Case study: a nanobody on a helical repeat protein

The most distinctive feature of this site is an arginine, a long, positively charged side chain set on a helix among greasy neighbors. A binder here must deal with its charge and also cover the hydrophobic surface around it. The target is a tetratricopeptide repeat protein from Gammaproteobacteria, possibly one domain of a longer chain. The binder is a nanobody, whose three loops, CDR1 to CDR3, make most of the contacts. Structures and binding outcomes alike are computed, not measured, and may be mistaken. Residues are numbered sequentially along each chain shown.

Target sequence: VEIAHFYCVLALQAMGSDDLDRVMSLLKRADAADKQCARVSIMFGRIYMAQNDYAKAAESLQRVLSQDKELVSETLPMLQECYTHLPE
Starting nanobody: EVQLVESGGGQVETGGSLRLSCQASGSTFTIFGMAWFRQRPGKEREFVATINILLNEPTYGSSVKGRFTISRDNAKSTVYLQMNSLKPEDTAVYYCYARRIRGGSWGQGTQVTVSS

The predicted pose of the binder on its target:
Amino acid sequence: VEIAHFYCVLALQAMGSDDLDRVMSLLKRADAADKQCARVSIMFGRIYMAQNDYAKAAESLQRVLSQDKELVSETLPMLQECYTHLPE
Amino acid sequence: EVQLVESGGGQVETGGSLRLSCQASGSTFTIFGMAWFRQRPGKEREFVATINILLNEPTYGSSVKGRFTISRDNAKSTVYLQMNSLKPEDTAVYYCYARRIRGGSWGQGTQVTVSS
């Protein structure tokens, strides 16, 4: 948890310098340190959506549903948006 | 594209309180943080408060710390600024800012006037 928080702080700093590759790398380290951190999964989802990678965004956001039920209401609208862009 | 609409501004006496709201619309899932800035008469736009989505942690400018509180609605793309113990020097146009991956978006501003 505190190792994951440390990587999240670094990721926020990288966002300030527009270094998206570093942001992604740091978020991956945060995820490795705490597989149950739903806010990291939400952030992956948001980044992938901004890149129009709705398949990866949906995959990331789906993890939130088992990680933290209190974040489901924030997550479902994003998942619905992803699905409007995916073949079905 | 993200659009921001501020509300809640107005006139209030010294010592009073106001609550500002900023509603985001459009591609709101691209927002990674929200902030309030203000521009006092004849001055440059200055930082007031921010809250990031990743850690959900607020940060304040020194002149408002302890008096202002920023908060976010988890289910809505809305950020609030509770302003207490207002002083005449808080008179300004208050702007909402949404940070995106590259750059950000500004609201139109809402006037806050604190009378003596």

The arginine is target R46. In the starting model, the backbones of binder T28, F29 and I31 in CDR1 all hydrogen-bond to it. Binder L54 in CDR2 sits among target C8, L12, L27, V40 and M43. Each trial below alters the incumbent, the best design so far.

Trial 1. With F to I at position 29, F to V at position 32 and L to D at position 54 in place, binding is predicted to fall, and the incumbent stays. In CDR1, F29 lies against target M49, M78 and E81, and F32 against M15, M43, R46 and I47. The model finds no settled placement for the variant. A likely contributor is D54, which would put a charge where leucine meets a greasy pocket.

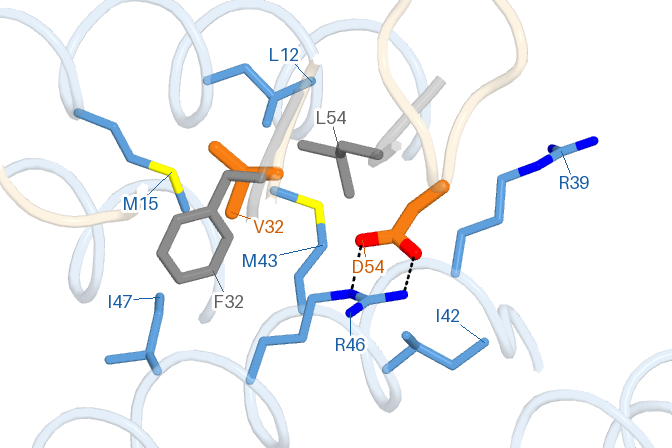
L to D at position 54 and F to V at position 32, with the old side chains in gray, the new ones in orange and target residues including L12, M15, M43 and R46 in blue. Only one of the repeated predictions is pictured each time, with dashes for its possible hydrogen bonds; a bond that most other predictions lack is treated as absent in the text.

Trial 2. From what the model says, the mutations F to Q at position 32, N to I at position 52, L to V at position 54 and I to F at position 101 likely diminish binding; the incumbent stays. N52 touches target L12, and I101, in CDR3, touches I47. None of the new contacts can be read with confidence. Perhaps polar Q32 suits the hydrophobic M15 and M43 poorly, but the four changes cannot be separated.

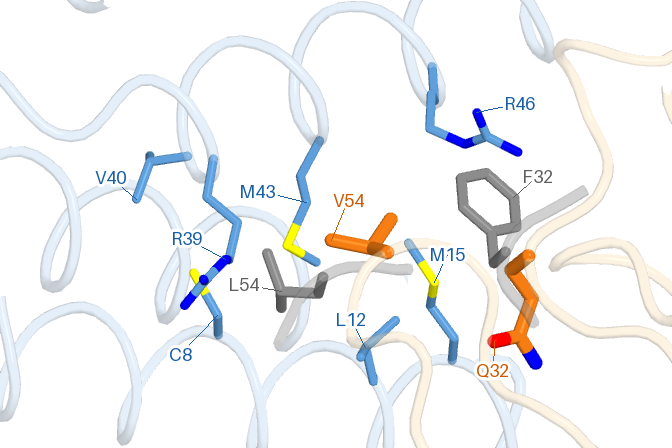
L to V at position 54 and F to Q at position 32, near target C8, L12, M15, V40, M43 and R46.

Trial 3. The variant with F to R at position 29 and L to F at position 54 is annotated as affinity-lowering, a computed label, and the incumbent is kept. R29 would bring positive charge to a CDR1 position whose backbone bonds to target R46, so repulsion is a plausible cause. F54 stays hydrophobic but is bulkier than leucine. The modelled pose is too uncertain to show which matters.

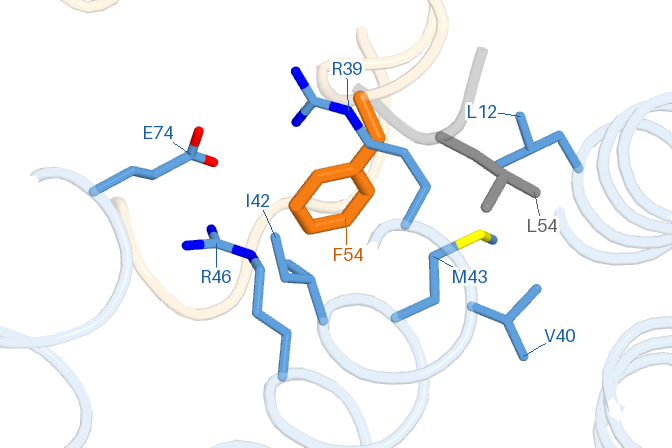
L to F at position 54, near target L12, R39, V40, M43 and R46.

Trial 4. Scored, the variant with N to F at position 52, L to W at position 54, L to S at position 55 and E to Q at position 57 gets a predicted verdict of detrimental. The incumbent remains. All four positions are in CDR2. L55 rests on target H5, C8 and L12, while E57 only grazes H5. The new arrangement is unresolved; one possible cost is S55, small and polar where leucine covers a greasy patch.

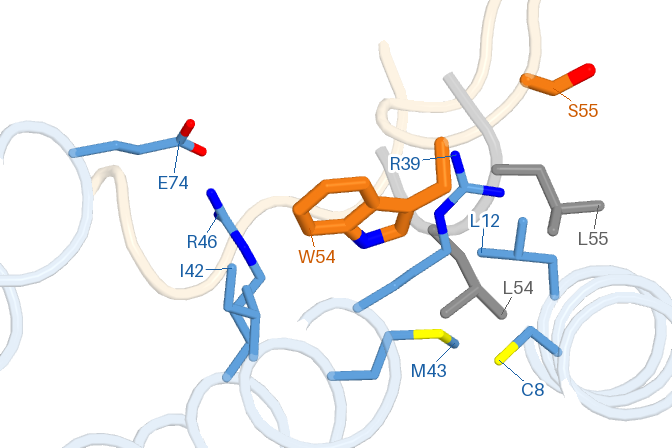
L to W at position 54 and L to S at position 55, near target C8, L12, R39, M43 and R46.

Trial 5. So here's the deal with F to D at position 29, T to M at position 30 and E to S at position 57: the variant is predicted to bind the target worse, and the incumbent holds. T30, in CDR1, sits against target A50, beside the M49 and M78 that F29 covers. No reliable contacts emerge for the new residues. D29 probably hurts, since it swaps a hydrophobic ring for a charge next to two methionines and the acidic E81.

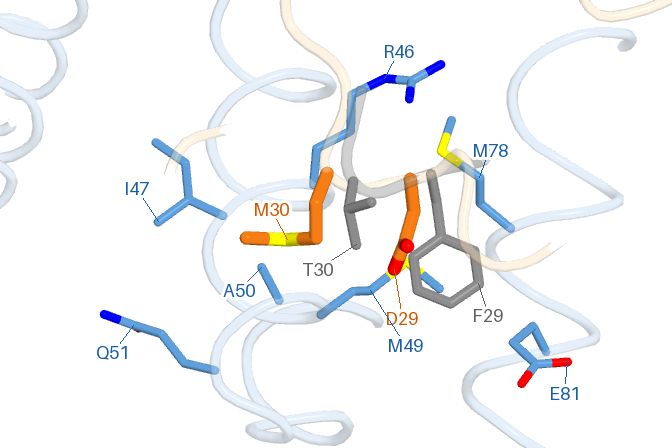
F to D at position 29 and T to M at position 30, with the variant laid onto the earlier design's pose, near target R46, M49, A50, M78 and E81.

Trial 6. With I to F at position 31, F to W at position 32, L to S at position 54 and L to V at position 55 in place, binding is expected to fall, leaving the incumbent unchanged. I31 contributes its backbone bond to target R46; the other three side chains cover hydrophobic surface. The variant's pose is not dependable. S54 may be part of the trouble, being too small and polar to replace leucine among C8, L12, L27, V40 and M43.

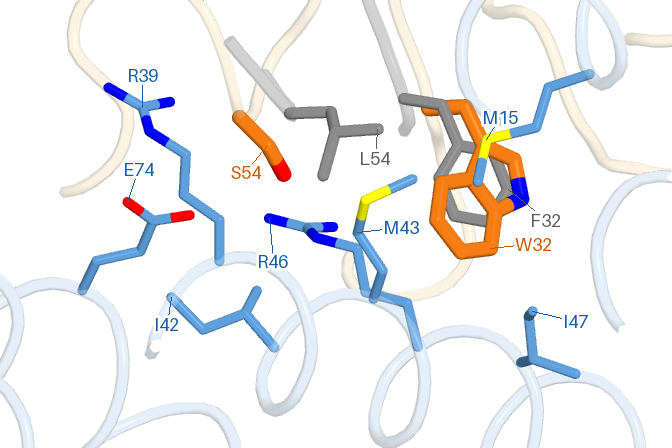
L to S at position 54 and F to W at position 32, near target M15, R39, M43, R46 and I47.

Trial 7. From what the model says, the pair F to L at position 29 and F to Q at position 32 likely diminishes binding, so the incumbent stays. L29 remains hydrophobic but loses the ring that lies over target M49 and M78. Q32 brings a polar group to the neighborhood of M15, M43 and I47, a plausible penalty. With no trustworthy placement, the two effects cannot be divided.

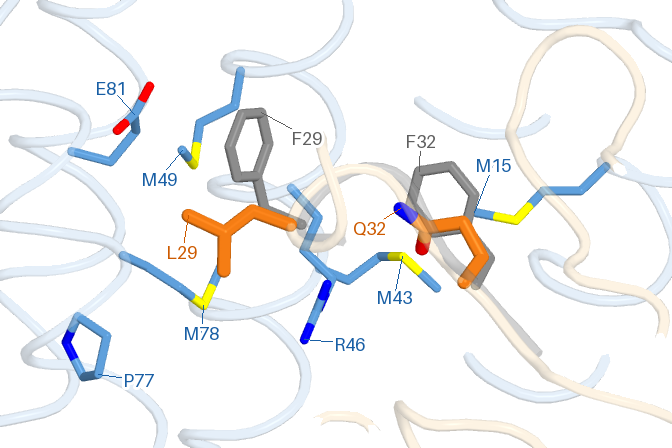
F to L at position 29 and F to Q at position 32, near target M15, M43, R46, M49, M78 and E81.

Trial 8. The variant with F to Y at position 29, R to K at position 99 and I to L at position 101 is annotated as affinity-enhancing, again a prediction, and becomes the incumbent. Y29 keeps its backbone bond to target R46 and its cover of M49 and M78, though not E81. In CDR3, R99 had no steady contact; K99 lies along M15 and forms a salt bridge with D18. L101 moves from I47 to L20 and A50. The new pairing of opposite charges probably helps, but credit is shared.

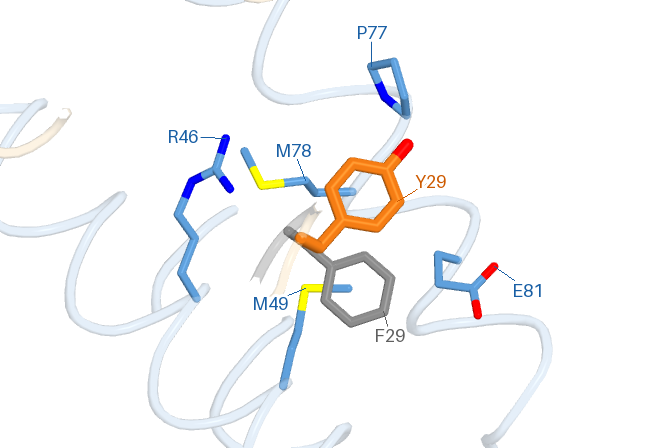
F to Y at position 29, near target R46, M49, P77, M78 and E81.

Trial 9. Scored, the variant with Y to L at position 29, I to V at position 31, F to T at position 32 and K to E at position 99 gets a predicted verdict of strongly detrimental. The incumbent stays. Its K99 pairs with target D18, whereas E99 would set negative against negative, a likely part of this large loss. The model settles on no pose, and the three CDR1 changes may contribute too.

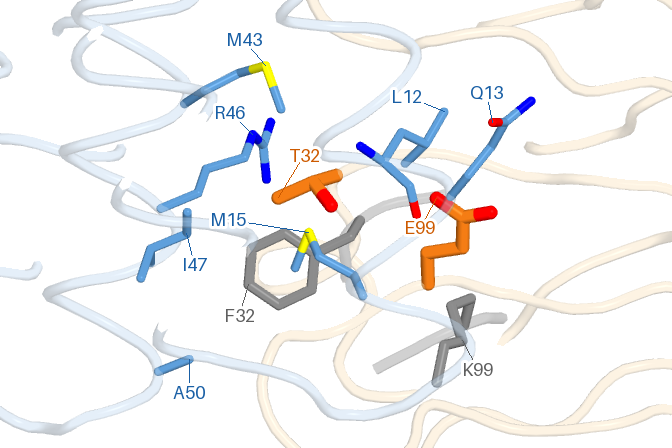
F to T at position 32 and K to E at position 99, near target L12, M15, M43, R46, I47 and A50.

Trial 10. So here's the deal with M to I at position 34, I to L at position 53, P to E at position 58 and R to M at position 100: the variant is predicted to bind the target about the same, and the incumbent is retained. Positions 34 and 58 have no steady contact before or after. L53 gains a backbone bond to target R46, while T28 loses its own. M100 just reaches M15, and the K99 side chain bonds to the backbone of L12. The pose shifts, and gains and losses seem to offset each other.

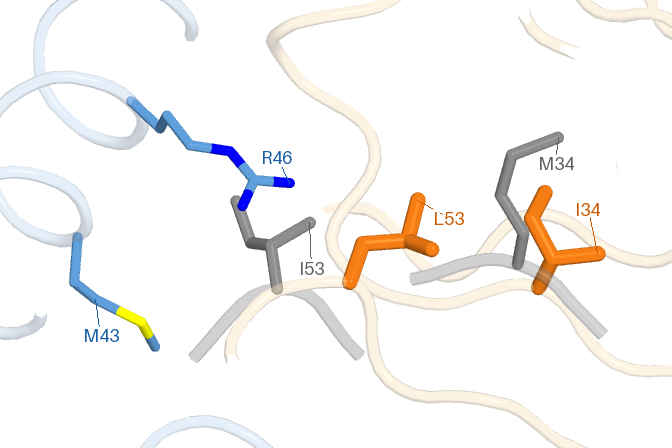
I to L at position 53 and M to I at position 34, near target M43 and R46.

Trial 11. With T to P at position 28, M to V at position 34, N to D at position 52 and R to Q at position 100 in place, binding is predicted to rise, and this variant becomes the incumbent. P28 keeps the backbone bond to target R46, D52 still touches L12, and V34 makes no steady contact. Q100 comes lightly against M15, which L101 now also covers. These small differences do not explain the gain, and no single mutation can claim it.

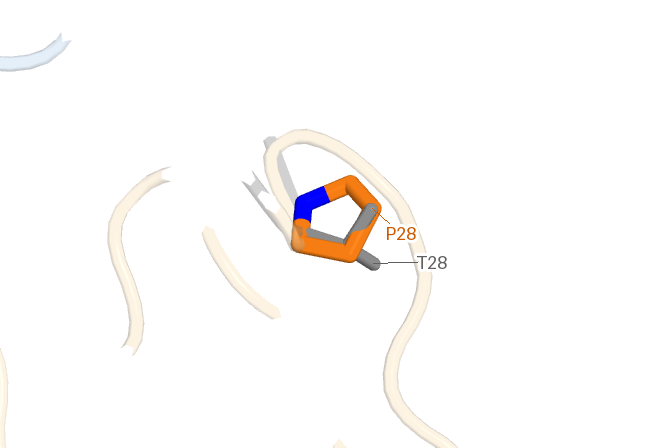
T to P at position 28, with no target residue close enough to be drawn.

Trial 12. From what the model says, L to G at position 54 with Q to Y at position 100 likely diminishes binding, and the incumbent stays. G54 offers a backbone bond to target R39, and Y100 forms a backbone-to-backbone bond with G16. Yet the leucine side chain is gone from C8, L12, V40 and M43. That lost hydrophobic cover probably outweighs the new bonds, though Y100 may share the blame.

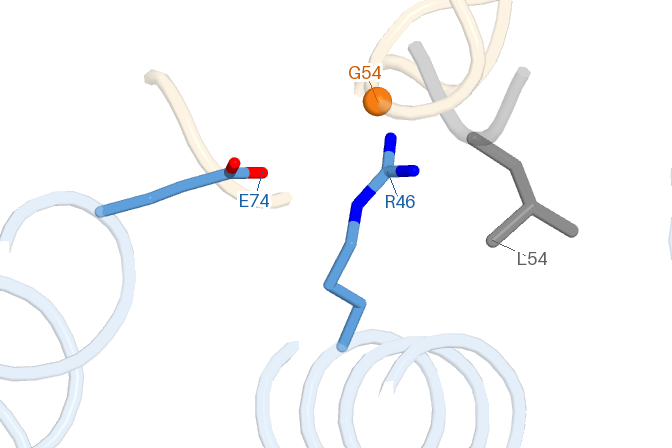
L to G at position 54, with the old binder laid onto the new pose, near target R46 and E74.

Trial 13. The variant with F to N at position 32, I to Y at position 53 and L to A at position 54 is annotated as strongly affinity-lowering, by computation, and does not displace the incumbent. I53 lies against target M43 and R46, between the surfaces served by F32 and L54. No firm pose emerges. Polar N32 and short A54 would both reduce hydrophobic cover, a reasonable but unproven account of the large drop.

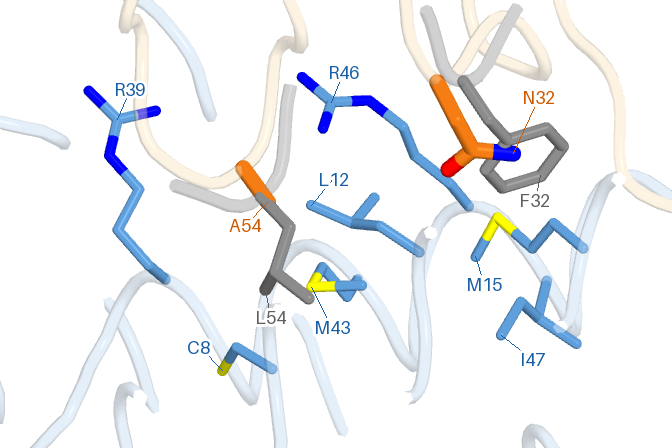
L to A at position 54 and F to N at position 32, near target C8, L12, M15, R39, M43 and R46.

Trial 14. Scored, the variant with T to L at position 30 and K to V at position 99 gets a predicted verdict of strongly detrimental; the incumbent stands. K99 lies near target M15 and G16 and pairs with D18. Valine carries no charge, so it cannot form that salt bridge, a likely reason for much of the loss. L30 is larger than the threonine beside A50 and may add to it; the uncertain pose cannot say.

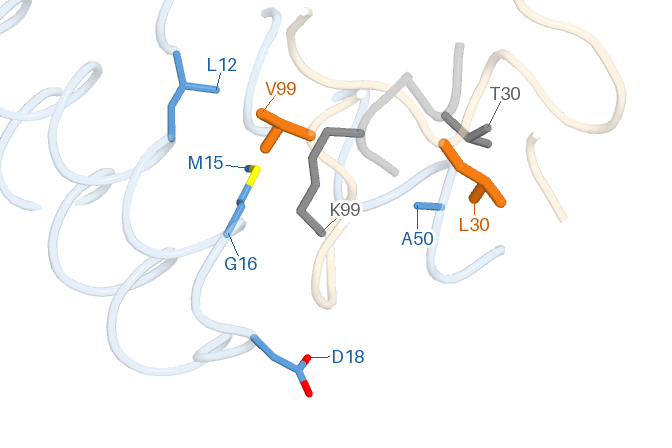
K to V at position 99 and T to L at position 30, near target L12, M15, G16, D18 and A50.

Trial 15. So here's the deal with I to L at position 53, L to M at position 55, E to I at position 57 and Q to R at position 100: the variant is predicted to bind the target worse, and the incumbent remains. M55 keeps the contacts of L55 with target H5, C8, V9 and L12, but L53 only brushes M43 and R46. E57 had hydrogen-bonded to H5, which the side chain of I57 cannot do. That loss may matter, as may those of P28's bond to R46 and of K99 and L101 against M15.

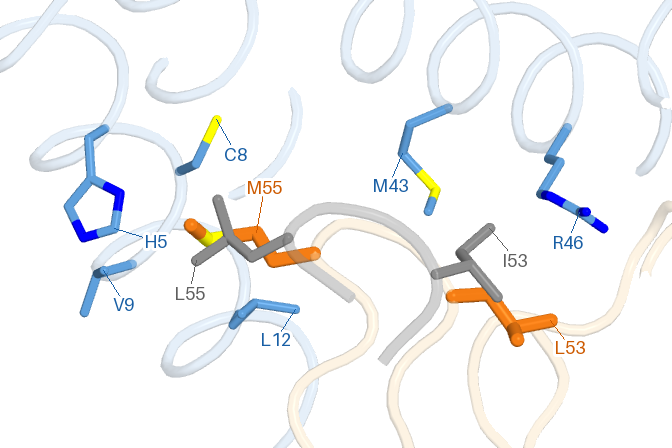
L to M at position 55 and I to L at position 53, near target H5, C8, V9, L12, M43 and R46.

Trial 16. With F to L at position 32 and I to F at position 53 in place, binding is predicted to rise by a large margin, and the variant becomes the incumbent. L32 keeps target M15 and M43 but gives up R46 and I47, and F53 makes only light contact with R39, M43 and R46. Elsewhere Y29 regains E81 and N74, in the framework, hydrogen-bonds to E74, while P28 loses its bond to R46. The contacts do not account for so large a gain, and the pair cannot be separated.

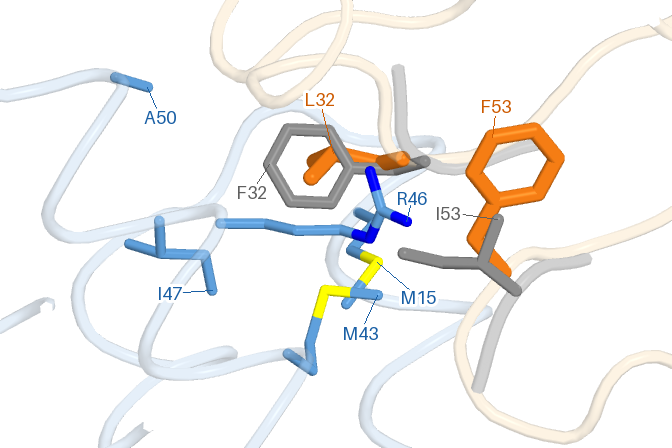
F to L at position 32 and I to F at position 53, near target M15, M43, R46, I47 and A50.

The last incumbent is the best design overall, predicted to bind far better than the start.

Final nanobody: EVQLVESGGGQVETGGSLRLSCQASGSPYTILGVAWFRQRPGKEREFVATIDFLLNEPTYGSSVKGRFTISRDNAKSTVYLQMNSLKPEDTAVYYCYAKQLRGGSWGQGTQVTVSS

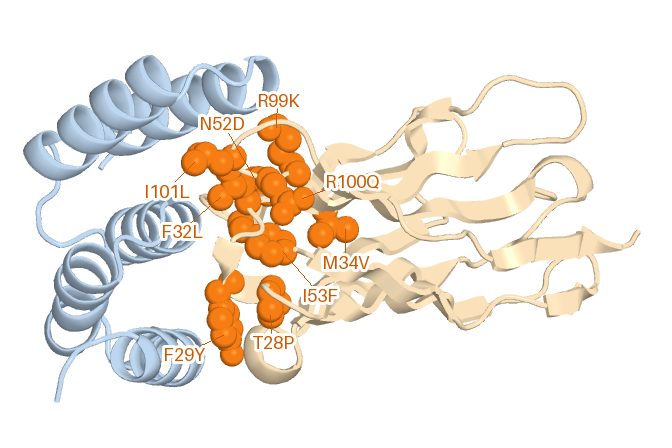
The whole final complex, with the target in pale blue, the binder in pale orange and the side chains that differ from the start as orange spheres.

What this target wants, as far as the predictions show, is a hydrophobic CDR2 anchor, a CDR1 that meets R46 through its backbone, and a positive charge in CDR3. Position 54 favors leucine among C8, L12, L27, V40 and M43: charged, polar, smaller and bulkier replacements all appear in losing variants, though always with other changes. L55 beside it also looks best kept. Position 29 favors an aromatic side chain over M49 and M78; tyrosine appears in a winning set, while isoleucine, leucine, arginine and aspartate appear only in losing ones. At position 32 leucine is in the best design, so a ring is not essential, and polar residues are poor bets.

Position 99 favors lysine facing D18, since the variants with glutamate or valine there both fall far. Position 53 accepts phenylalanine in the best design, but the variant with tyrosine falls far and leucine gives mixed results. A small threonine at position 30 and a glutamate at position 57, near H5, are sensible to keep. Above all, the predictions advise against placing negative charge near D18, or polar groups where leucine fills the pocket.